The target is the PAZ domain of protein argonaute 3 from Oryza sativa subsp. japonica.

Target sequence: SVLDLVKTMKFMEYPLLEDQLKKLNNALKGLCVTVSHRKTEEKYTVKGLTDKPADQITFKDSKSGQTTKLIEYYKETYKKEIEHPMLPCLDLSKSKSKQNYVPIEFCNIPE

Starting antibody Fv, numbered sequentially along each chain: VH: EVQLVQSGAEVKKPGSSVKVSCKASGGKFSNYAISWVRQAPGQGLEWMGGISPFFDTTNYAQKFQGRVTITADESTSTAYMELSSLRSEDTAVYYCARRAYFSPEDSESWGQGTLVTVSS VL: NFMLTQPHSVSESPGKTVTISCTRSSGSIGKNAVYWYQQRPGSAPTTVIYRNTKRPSGVPDRFSGSIDSSSNSASLTISGLKTEDEADYYCQSADSPEKPYVFGGGTKLTVL

Folding the sequences together gives this model.
Amino acid sequence: SVLDLVKTMKFMEYPLLEDQLKKLNNALKGLCVTVSHRKTEEKYTVKGLTDKPADQITFKDSKSGQTTKLIEYYKETYKKEIEHPMLPCLDLSKSKSKQNYVPIEFCNIPE
Amino acid sequence: EVQLVQSGAEVKKPGSSVKVSCKASGGKFSNYAISWVRQAPGQGLEWMGGISPFFDTTNYAQKFQGRVTITADESTSTAYMELSSLRSEDTAVYYCARRAYFSPEDSESWGQGTLVTVSS
Amino acid sequence: NFMLTQPHSVSESPGKTVTISCTRSSGSIGKNAVYWYQQRPGSAPTTVIYRNTKRPSGVPDRFSGSIDSSSNSASLTISGLKTEDEADYYCQSADSPEKPYVFGGGTKLTVL
């Protein structure tokens, strides 16, 4: 899984400095991944890491017009509690107009 | 609001061992590194070691290698530091401190400290 | 392996500004994040600056941190000094993920 790959980088400082985040981002950018929170076999290309950890990401819900936390969105929409809310998400967006941020723990490298 | 609550003060004889606990509240326990730092009377802060559950690693300062054991119980959100073969110079206040691995907006939290007195 | 050197003591009057230095003996001060801790007598340390310049919630904006690569040092600056700021102050930086805490020797701040 992508989570296991991140764990192999044990020499990272806590919290990561900007240069170390760039190194992590470069190691993940371009990976082909699938997601476990949806019933799909669709493959995504990792655009990078989000700037903020999952527990600090918000977006405007198109239905309610209200600012929604990503963590609450996943809990309500996918019935998934995020185990590692302090990690950034993977940016799996296919276009600028269709944002798709996915917690790393839901991303897998296909065989 | 993260709180680290440590076990109470202890008085120990030379040659014995002490085990100090540090119970964390707030956040997922495995998402934080926990370090142990001590402070002898009138002296500065000295890192002893730490545990990193996310990476499944434990590290010790060279000075304490072989005498210190750091463990964690995720089910109770508690870290422990055990120091063996105690000597009078081990008299100090022992602190736990917690940092997130990947959340740069989180500040570090410290426990209240545990006084360990080693006297004959 | 490196050391962080702080002045042993500093003093200044209420309302004034003090700066406490923290000089790294080898390697760049900018390589690893610098933290600052305040420790009042009889109390646990508390973080007043993290990641060089950032303040935790509840820390007044009169506390600020900076990095100076030319002198290879970090600085804690406290403006508008209050008597409650009288404490020991420690800087800290990491050597590696396996040794995340290297402390400065501490600075006693006296507010006269």

All structures and binding effects here are computed predictions, not experimental findings.

Q: Round one changes heavy-chain tyrosine 101 to glutamine and light-chain asparagine 32 to tyrosine. The original residues respectively rest against the target's Tyr14 and hydrogen-bond to its Glu13. Is this variant predicted to bind worse?

A: No, it is about equivalent, so the starting design remains the incumbent. In a shifted pose, the glutamine keeps target Tyr14 and bonds to the backbones of Glu13 and Leu16, while the new tyrosine meets Leu17. Losses elsewhere may offset these gains.

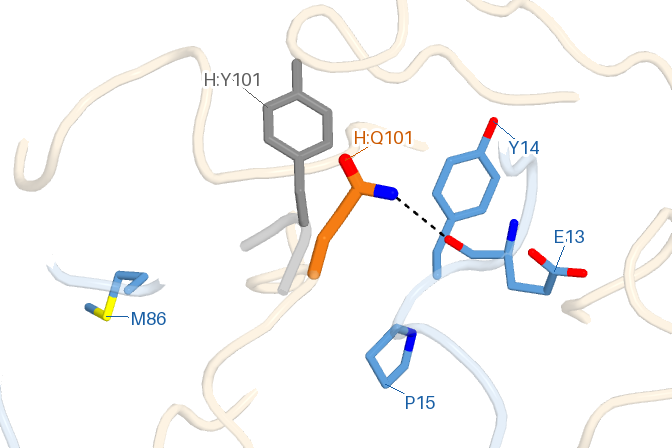
Heavy-chain tyrosine 101 (gray) to glutamine (orange), with target Glu13, Tyr14, Pro15 and Met86 (blue). The close-ups each come from a single predicted structure, whose polar contacts are dashed; the description keeps to bonds found in a majority of the models.

Q: Heavy-chain Pro104 only grazes the target's Pro15. With proline 104 to tryptophan, is modelled binding tightened or loosened?

A: Seemingly neither, and the proline stays. The large ring reaches target Leu21, Asp51, Lys52, Pro53 and Pro88, but light-chain Asn32 loses its hydrogen bond to target Glu13, perhaps cancelling the benefit.

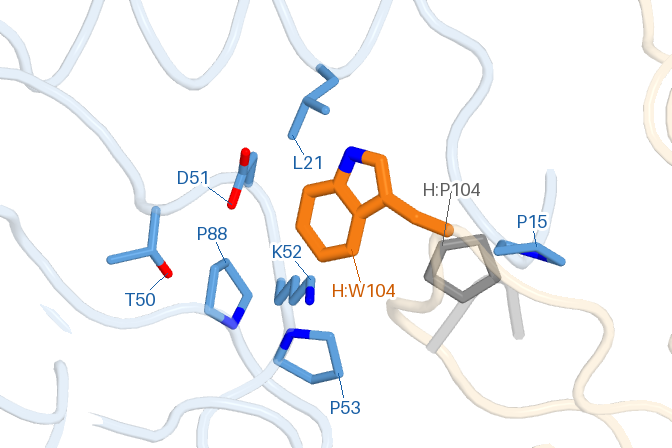
Heavy-chain proline 104 to tryptophan, with target Leu21, Asp51, Lys52, Pro53 and Pro88.

Q: Light-chain Pro97, in CDR-L3, lies against the target's Phe11 and Met12. Is proline 97 to methionine tolerated without loss of predicted affinity?

A: Yes, and predicted affinity even improves, making this the incumbent. The methionine has no lasting target contact, so contacts do not explain the gain. Removing proline's backbone constraint may let the loop settle more comfortably.

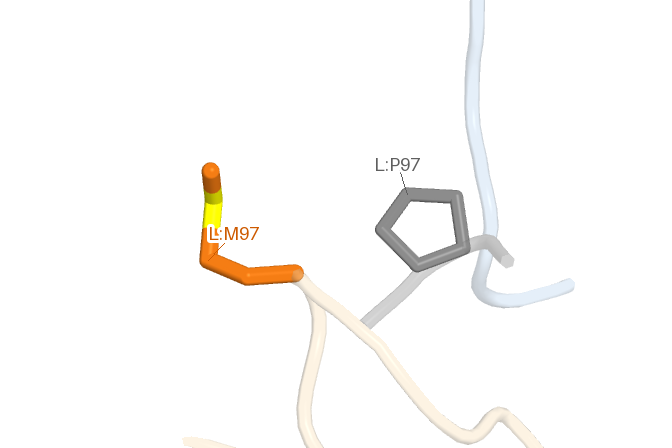
Light-chain proline 97 to methionine, with the old binder overlaid on the new pose.

Q: This round changes heavy-chain proline 104 to arginine, at the position brushing target Pro15. How does the variant compare with the incumbent in computed affinity?

A: It matches closely and is not kept. The arginine forms a salt bridge with target Glu18, but pairing the charges may only repay the cost of drawing them from water.

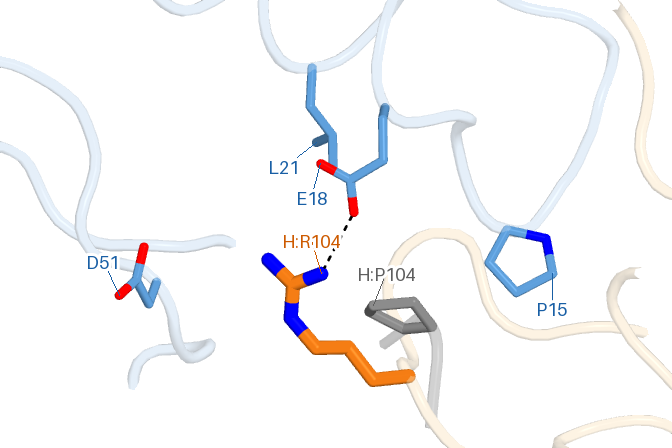
Heavy-chain proline 104 to arginine, with target Pro15, Glu18, Leu21 and Asp51.

Q: Heavy-chain Phe55, in CDR-H2, nestles against the target's Lys7, Phe11 and Tyr14. Is the phenylalanine 55 to tyrosine variant expected to bind worse?

A: No, it comes out level, and the incumbent stands. The tyrosine contacts target Lys7 and Lys10 and hydrogen-bonds to the Met12 backbone. The pose moves and bonds to target Glu13, Tyr14 and Leu16 disappear, suggesting an even trade.

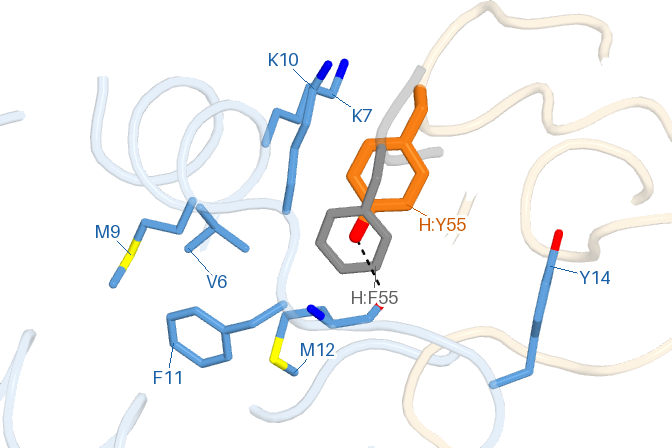
Heavy-chain phenylalanine 55 to tyrosine, with target Lys7, Lys10, Phe11, Met12 and Tyr14.

Q: Heavy-chain Asn31 touches target Met86, and heavy-chain Phe55 meets target Lys7, Phe11 and Tyr14. With asparagine 31 to tryptophan and phenylalanine 55 to isoleucine, does predicted binding tighten or loosen?

A: It loosens, by the look of it, and both are dropped. The tryptophan engages target Glu83, Pro85 and Met86, while the isoleucine finds only Glu13 in an altered pose. Losing the flat ring at 55 may be costly, though neither substitution is tested alone.

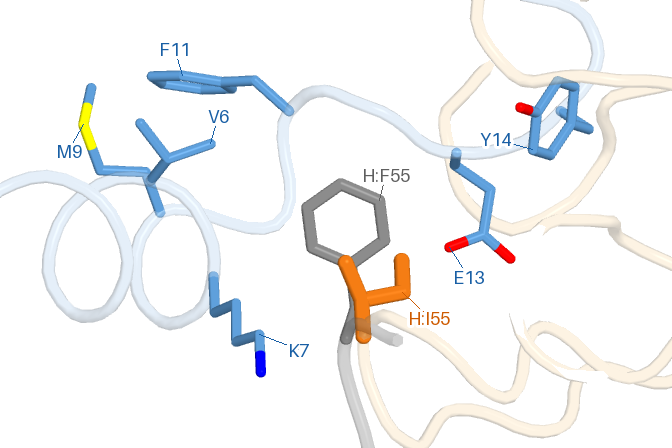
Heavy-chain phenylalanine 55 to isoleucine, with target Lys7, Phe11, Glu13 and Tyr14.

Q: Heavy-chain Phe54 sits among target Leu3, Lys7, His84, Met86 and Leu87. Heavy-chain Tyr101 touches target Tyr14 and bonds backbone to backbone with Leu16. Are phenylalanine 54 to leucine and tyrosine 101 to glutamate tolerated together?

A: Yes, with predicted affinity about unchanged, so the incumbent stays. The antibody repositions, putting the leucine on target Tyr14 and the glutamate on Pro15, with a backbone bond to Gln56. This different fit may compensate for the missing rings.

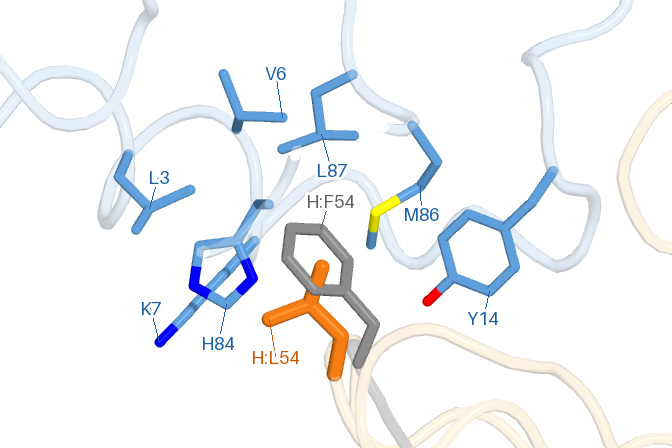
Heavy-chain phenylalanine 54 to leucine, with target Leu3, Lys7, Tyr14, His84 and Leu87.

Q: Next comes heavy-chain phenylalanine 55 to arginine, replacing the ring beside target Lys7, Phe11 and Tyr14. How does modelled affinity compare with the incumbent's?

A: It falls far short, and the substitution is discarded. No reliable pose emerges, so new contacts cannot be read. Plausibly, a positive charge is unwelcome beside target Lys7 and cannot replace aromatic packing.

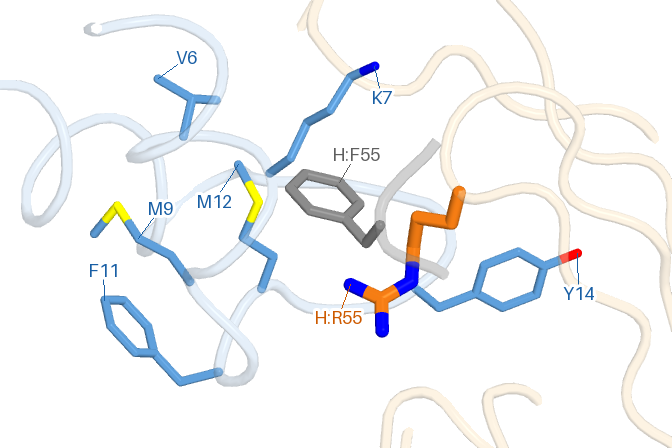
Heavy-chain phenylalanine 55 to arginine, with target Val6, Lys7, Phe11 and Tyr14.

Q: Light-chain Ala94 and Pro100 contact the target's Glu13 and Met12, respectively. Is a variant with alanine 94 to asparagine and proline 100 to phenylalanine predicted to bind worse?

A: Yes, slightly, and it is set aside. Both new residues merely skim target Tyr14, and as the pose shifts heavy-chain Phe55 leaves target Phe11. The added bulk may fit poorly, but the individual effects cannot be separated.

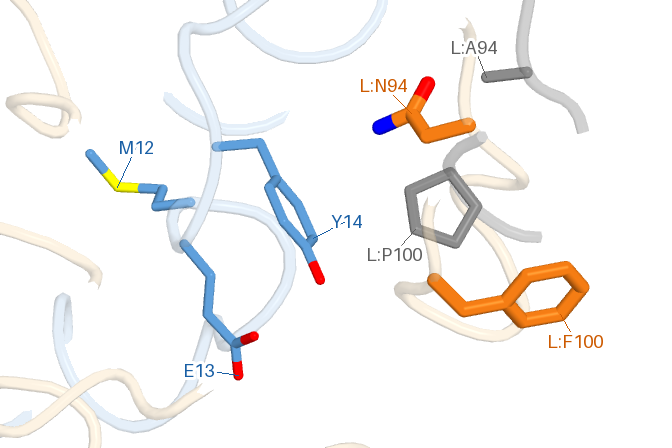
Light-chain alanine 94 to asparagine and proline 100 to phenylalanine, with target Met12, Glu13 and Tyr14.

Q: Heavy-chain Ser30 scarcely reaches target His84 and Met86, and heavy-chain Ser103 just brushes target Pro15. With serine 30 to valine and serine 103 to phenylalanine, is computed binding tightened or loosened?

A: Tightened, it appears, and both join the incumbent. The valine remains marginal, whereas the phenylalanine covers target Asp51, Lys52, Pro53 and Pro88. Proline rings make good partners for aromatics, which suggests a reason, although the valine's contribution cannot be excluded.

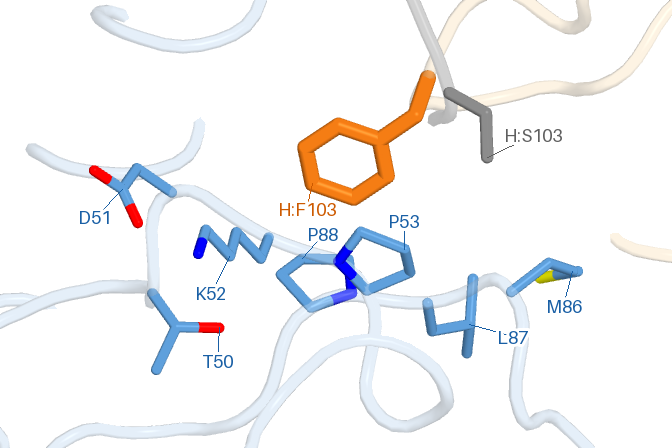
Heavy-chain serine 103 to phenylalanine, with target Asp51, Lys52, Pro53 and Pro88.

Q: Light-chain Ser96 has no consistent partner on the target. Is serine 96 to valine tolerated without loss of expected affinity?

A: Yes, with essentially no change, and the serine is retained. The valine leans on target Glu13, but contacts with target Met12 lapse elsewhere, so the interface seems merely rearranged.

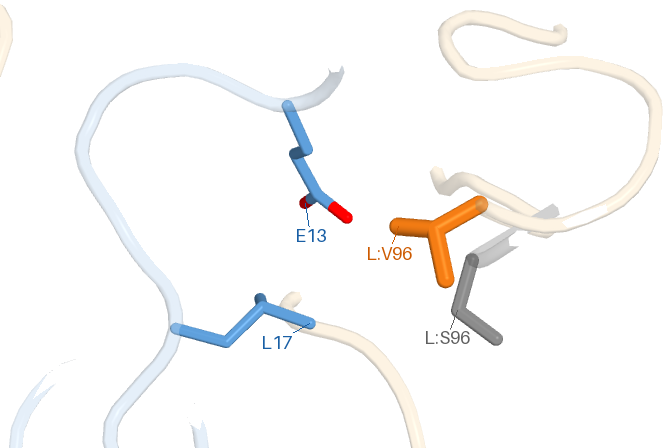
Light-chain serine 96 to valine, with target Glu13 and Leu17.

Q: This round pairs heavy-chain tyrosine 101 to isoleucine with light-chain lysine 99 to aspartate. The tyrosine touches target Tyr14 and Met86 and bonds to the Leu16 backbone, while the lysine makes no stable contact. How does predicted affinity compare?

A: It falls short of the incumbent, which stays. The isoleucine keeps the backbone bond and target Tyr14, exchanging Met86 for Leu87, and the aspartate stays unengaged. Either the lost ring or the charge reversal could be responsible.

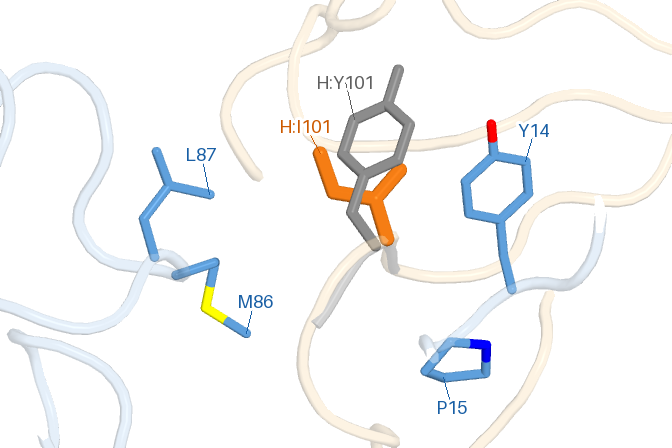
Heavy-chain tyrosine 101 to isoleucine, with target Tyr14, Pro15, Met86 and Leu87.

Q: Heavy-chain Asn59 touches target Met12, and heavy-chain Arg99 hydrogen-bonds to the backbone of target Tyr14. Do asparagine 59 to isoleucine and arginine 99 to threonine make modelled binding worse?

A: Yes, and neither is kept. The pose changes, with the isoleucine on target Glu13 and Tyr14 and the threonine on Pro15 and Leu16. The arginine's lost hydrogen bond may have helped align this target loop, though the pairing leaves that uncertain.

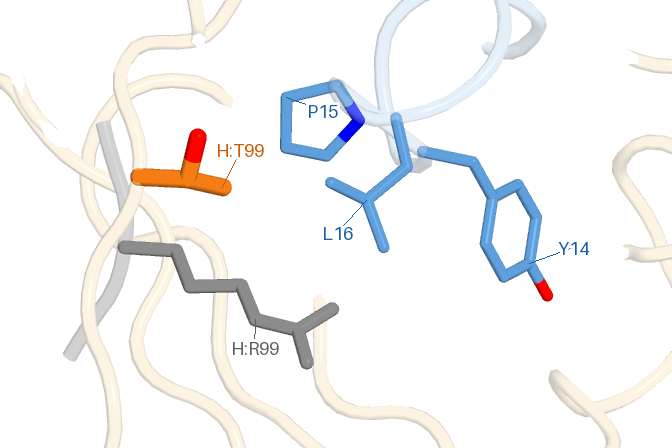
Heavy-chain arginine 99 to threonine, with target Tyr14, Pro15 and Leu16.

Q: Heavy-chain Phe102, in CDR-H3, is surrounded by target Leu16, Leu21, Leu24, Leu87 and Pro88. Does phenylalanine 102 to tryptophan tighten or loosen predicted binding?

A: It appears to loosen it, so the phenylalanine stays. The tryptophan gains target Val6 but gives up Leu21 and Leu24. This hydrophobic pocket probably fits the smaller ring better.

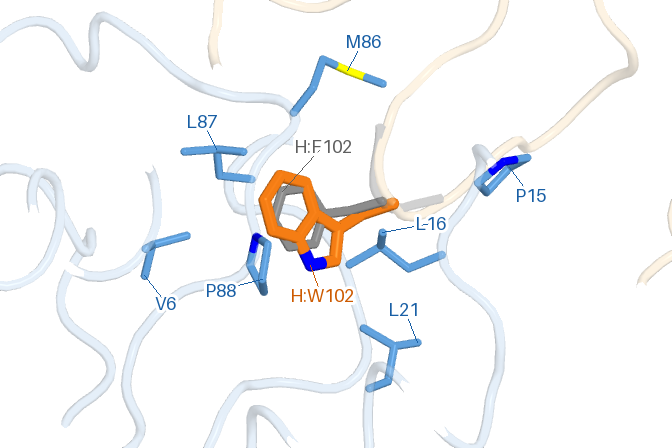
Heavy-chain phenylalanine 102 to tryptophan, with target Val6, Leu16, Leu21, Leu87 and Pro88.

Q: Light-chain Pro100 rests on the target's Met12. Is proline 100 to isoleucine tolerated without loss of computed affinity?

A: Yes, and computed affinity even rises, giving a new incumbent. The isoleucine holds no persistent target contact, but light-chain Tyr101 gains a hydrogen bond to the target's Tyr14 backbone, and heavy-chain Lys28 a salt bridge to target Glu83. The benefit is probably indirect and may depend on the replacement, since the earlier pair with phenylalanine here fares slightly worse.

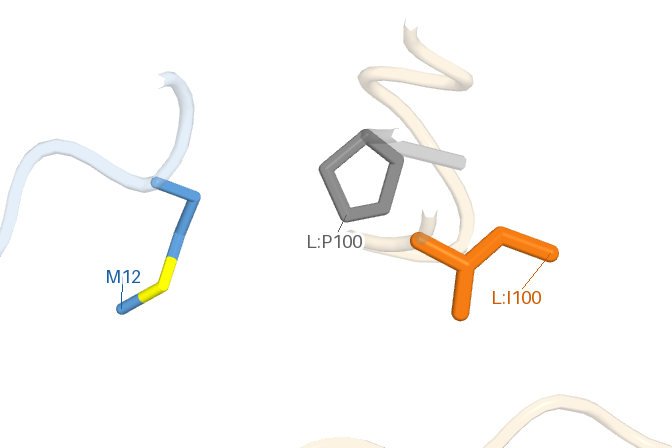
Light-chain proline 100 to isoleucine, with target Met12.

Q: Heavy-chain Ala100 lightly touches target Tyr14, Pro15 and Met86, while heavy-chain Tyr101 holds target Tyr14 and the Leu16 backbone. With alanine 100 to tryptophan and tyrosine 101 to methionine, how does expected affinity compare?

A: It falls below the incumbent's, and both are dropped. The tryptophan settles on target Met86 and the methionine preserves the tyrosine's partners, so the contacts leave the decline unexplained.

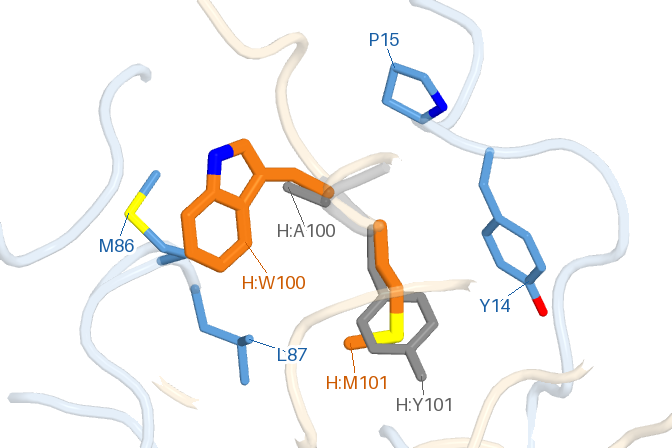
Heavy-chain alanine 100 to tryptophan and tyrosine 101 to methionine, with target Tyr14, Pro15, Met86 and Leu87.

The best design combines heavy-chain serine 30 to valine and serine 103 to phenylalanine with light-chain proline 97 to methionine and proline 100 to isoleucine. It is predicted to bind far better than the start, with a confidently modelled interface.

Final sequence: VH: EVQLVQSGAEVKKPGSSVKVSCKASGGKFVNYAISWVRQAPGQGLEWMGGISPFFDTTNYAQKFQGRVTITADESTSTAYMELSSLRSEDTAVYYCARRAYFFPEDSESWGQGTLVTVSS VL: NFMLTQPHSVSESPGKTVTISCTRSSGSIGKNAVYWYQQRPGSAPTTVIYRNTKRPSGVPDRFSGSIDSSSNSASLTISGLKTEDEADYYCQSADSMEKIYVFGGGTKLTVL

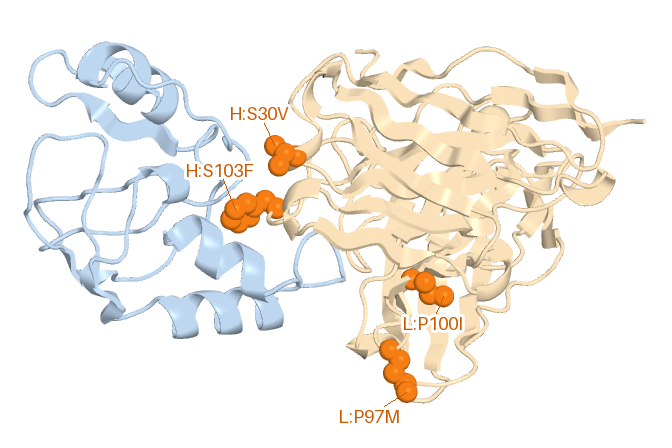
The final complex, with the target pale blue, the binder pale orange and the substituted side chains as orange spheres.

Against this target, the predictions favor an interface carried by heavy-chain aromatics: Phe102 in the target's leucine-rich pocket, Phe103 against its Pro53 and Pro88, and Phe54 and Phe55 beside its Lys7 helix. Position 55 accepts tyrosine, and 54 tolerates leucine in one repositioned pair. Hydrogen bonds hold the target loop from Glu13 to Leu16, notably through heavy-chain Arg99, the heavy-chain Tyr101 backbone, and light-chain Asn32 and Tyr101. At light-chain 97 and 100, the predictions prefer methionine and isoleucine to proline, apparently for indirect reasons.

They disfavor arginine at heavy-chain 55 and tryptophan at heavy-chain 102. Paired substitutions also counsel caution over removing heavy-chain Arg99 or placing isoleucine or methionine at heavy-chain 101. Extra contacts alone, as at heavy-chain 104, need not improve predicted binding.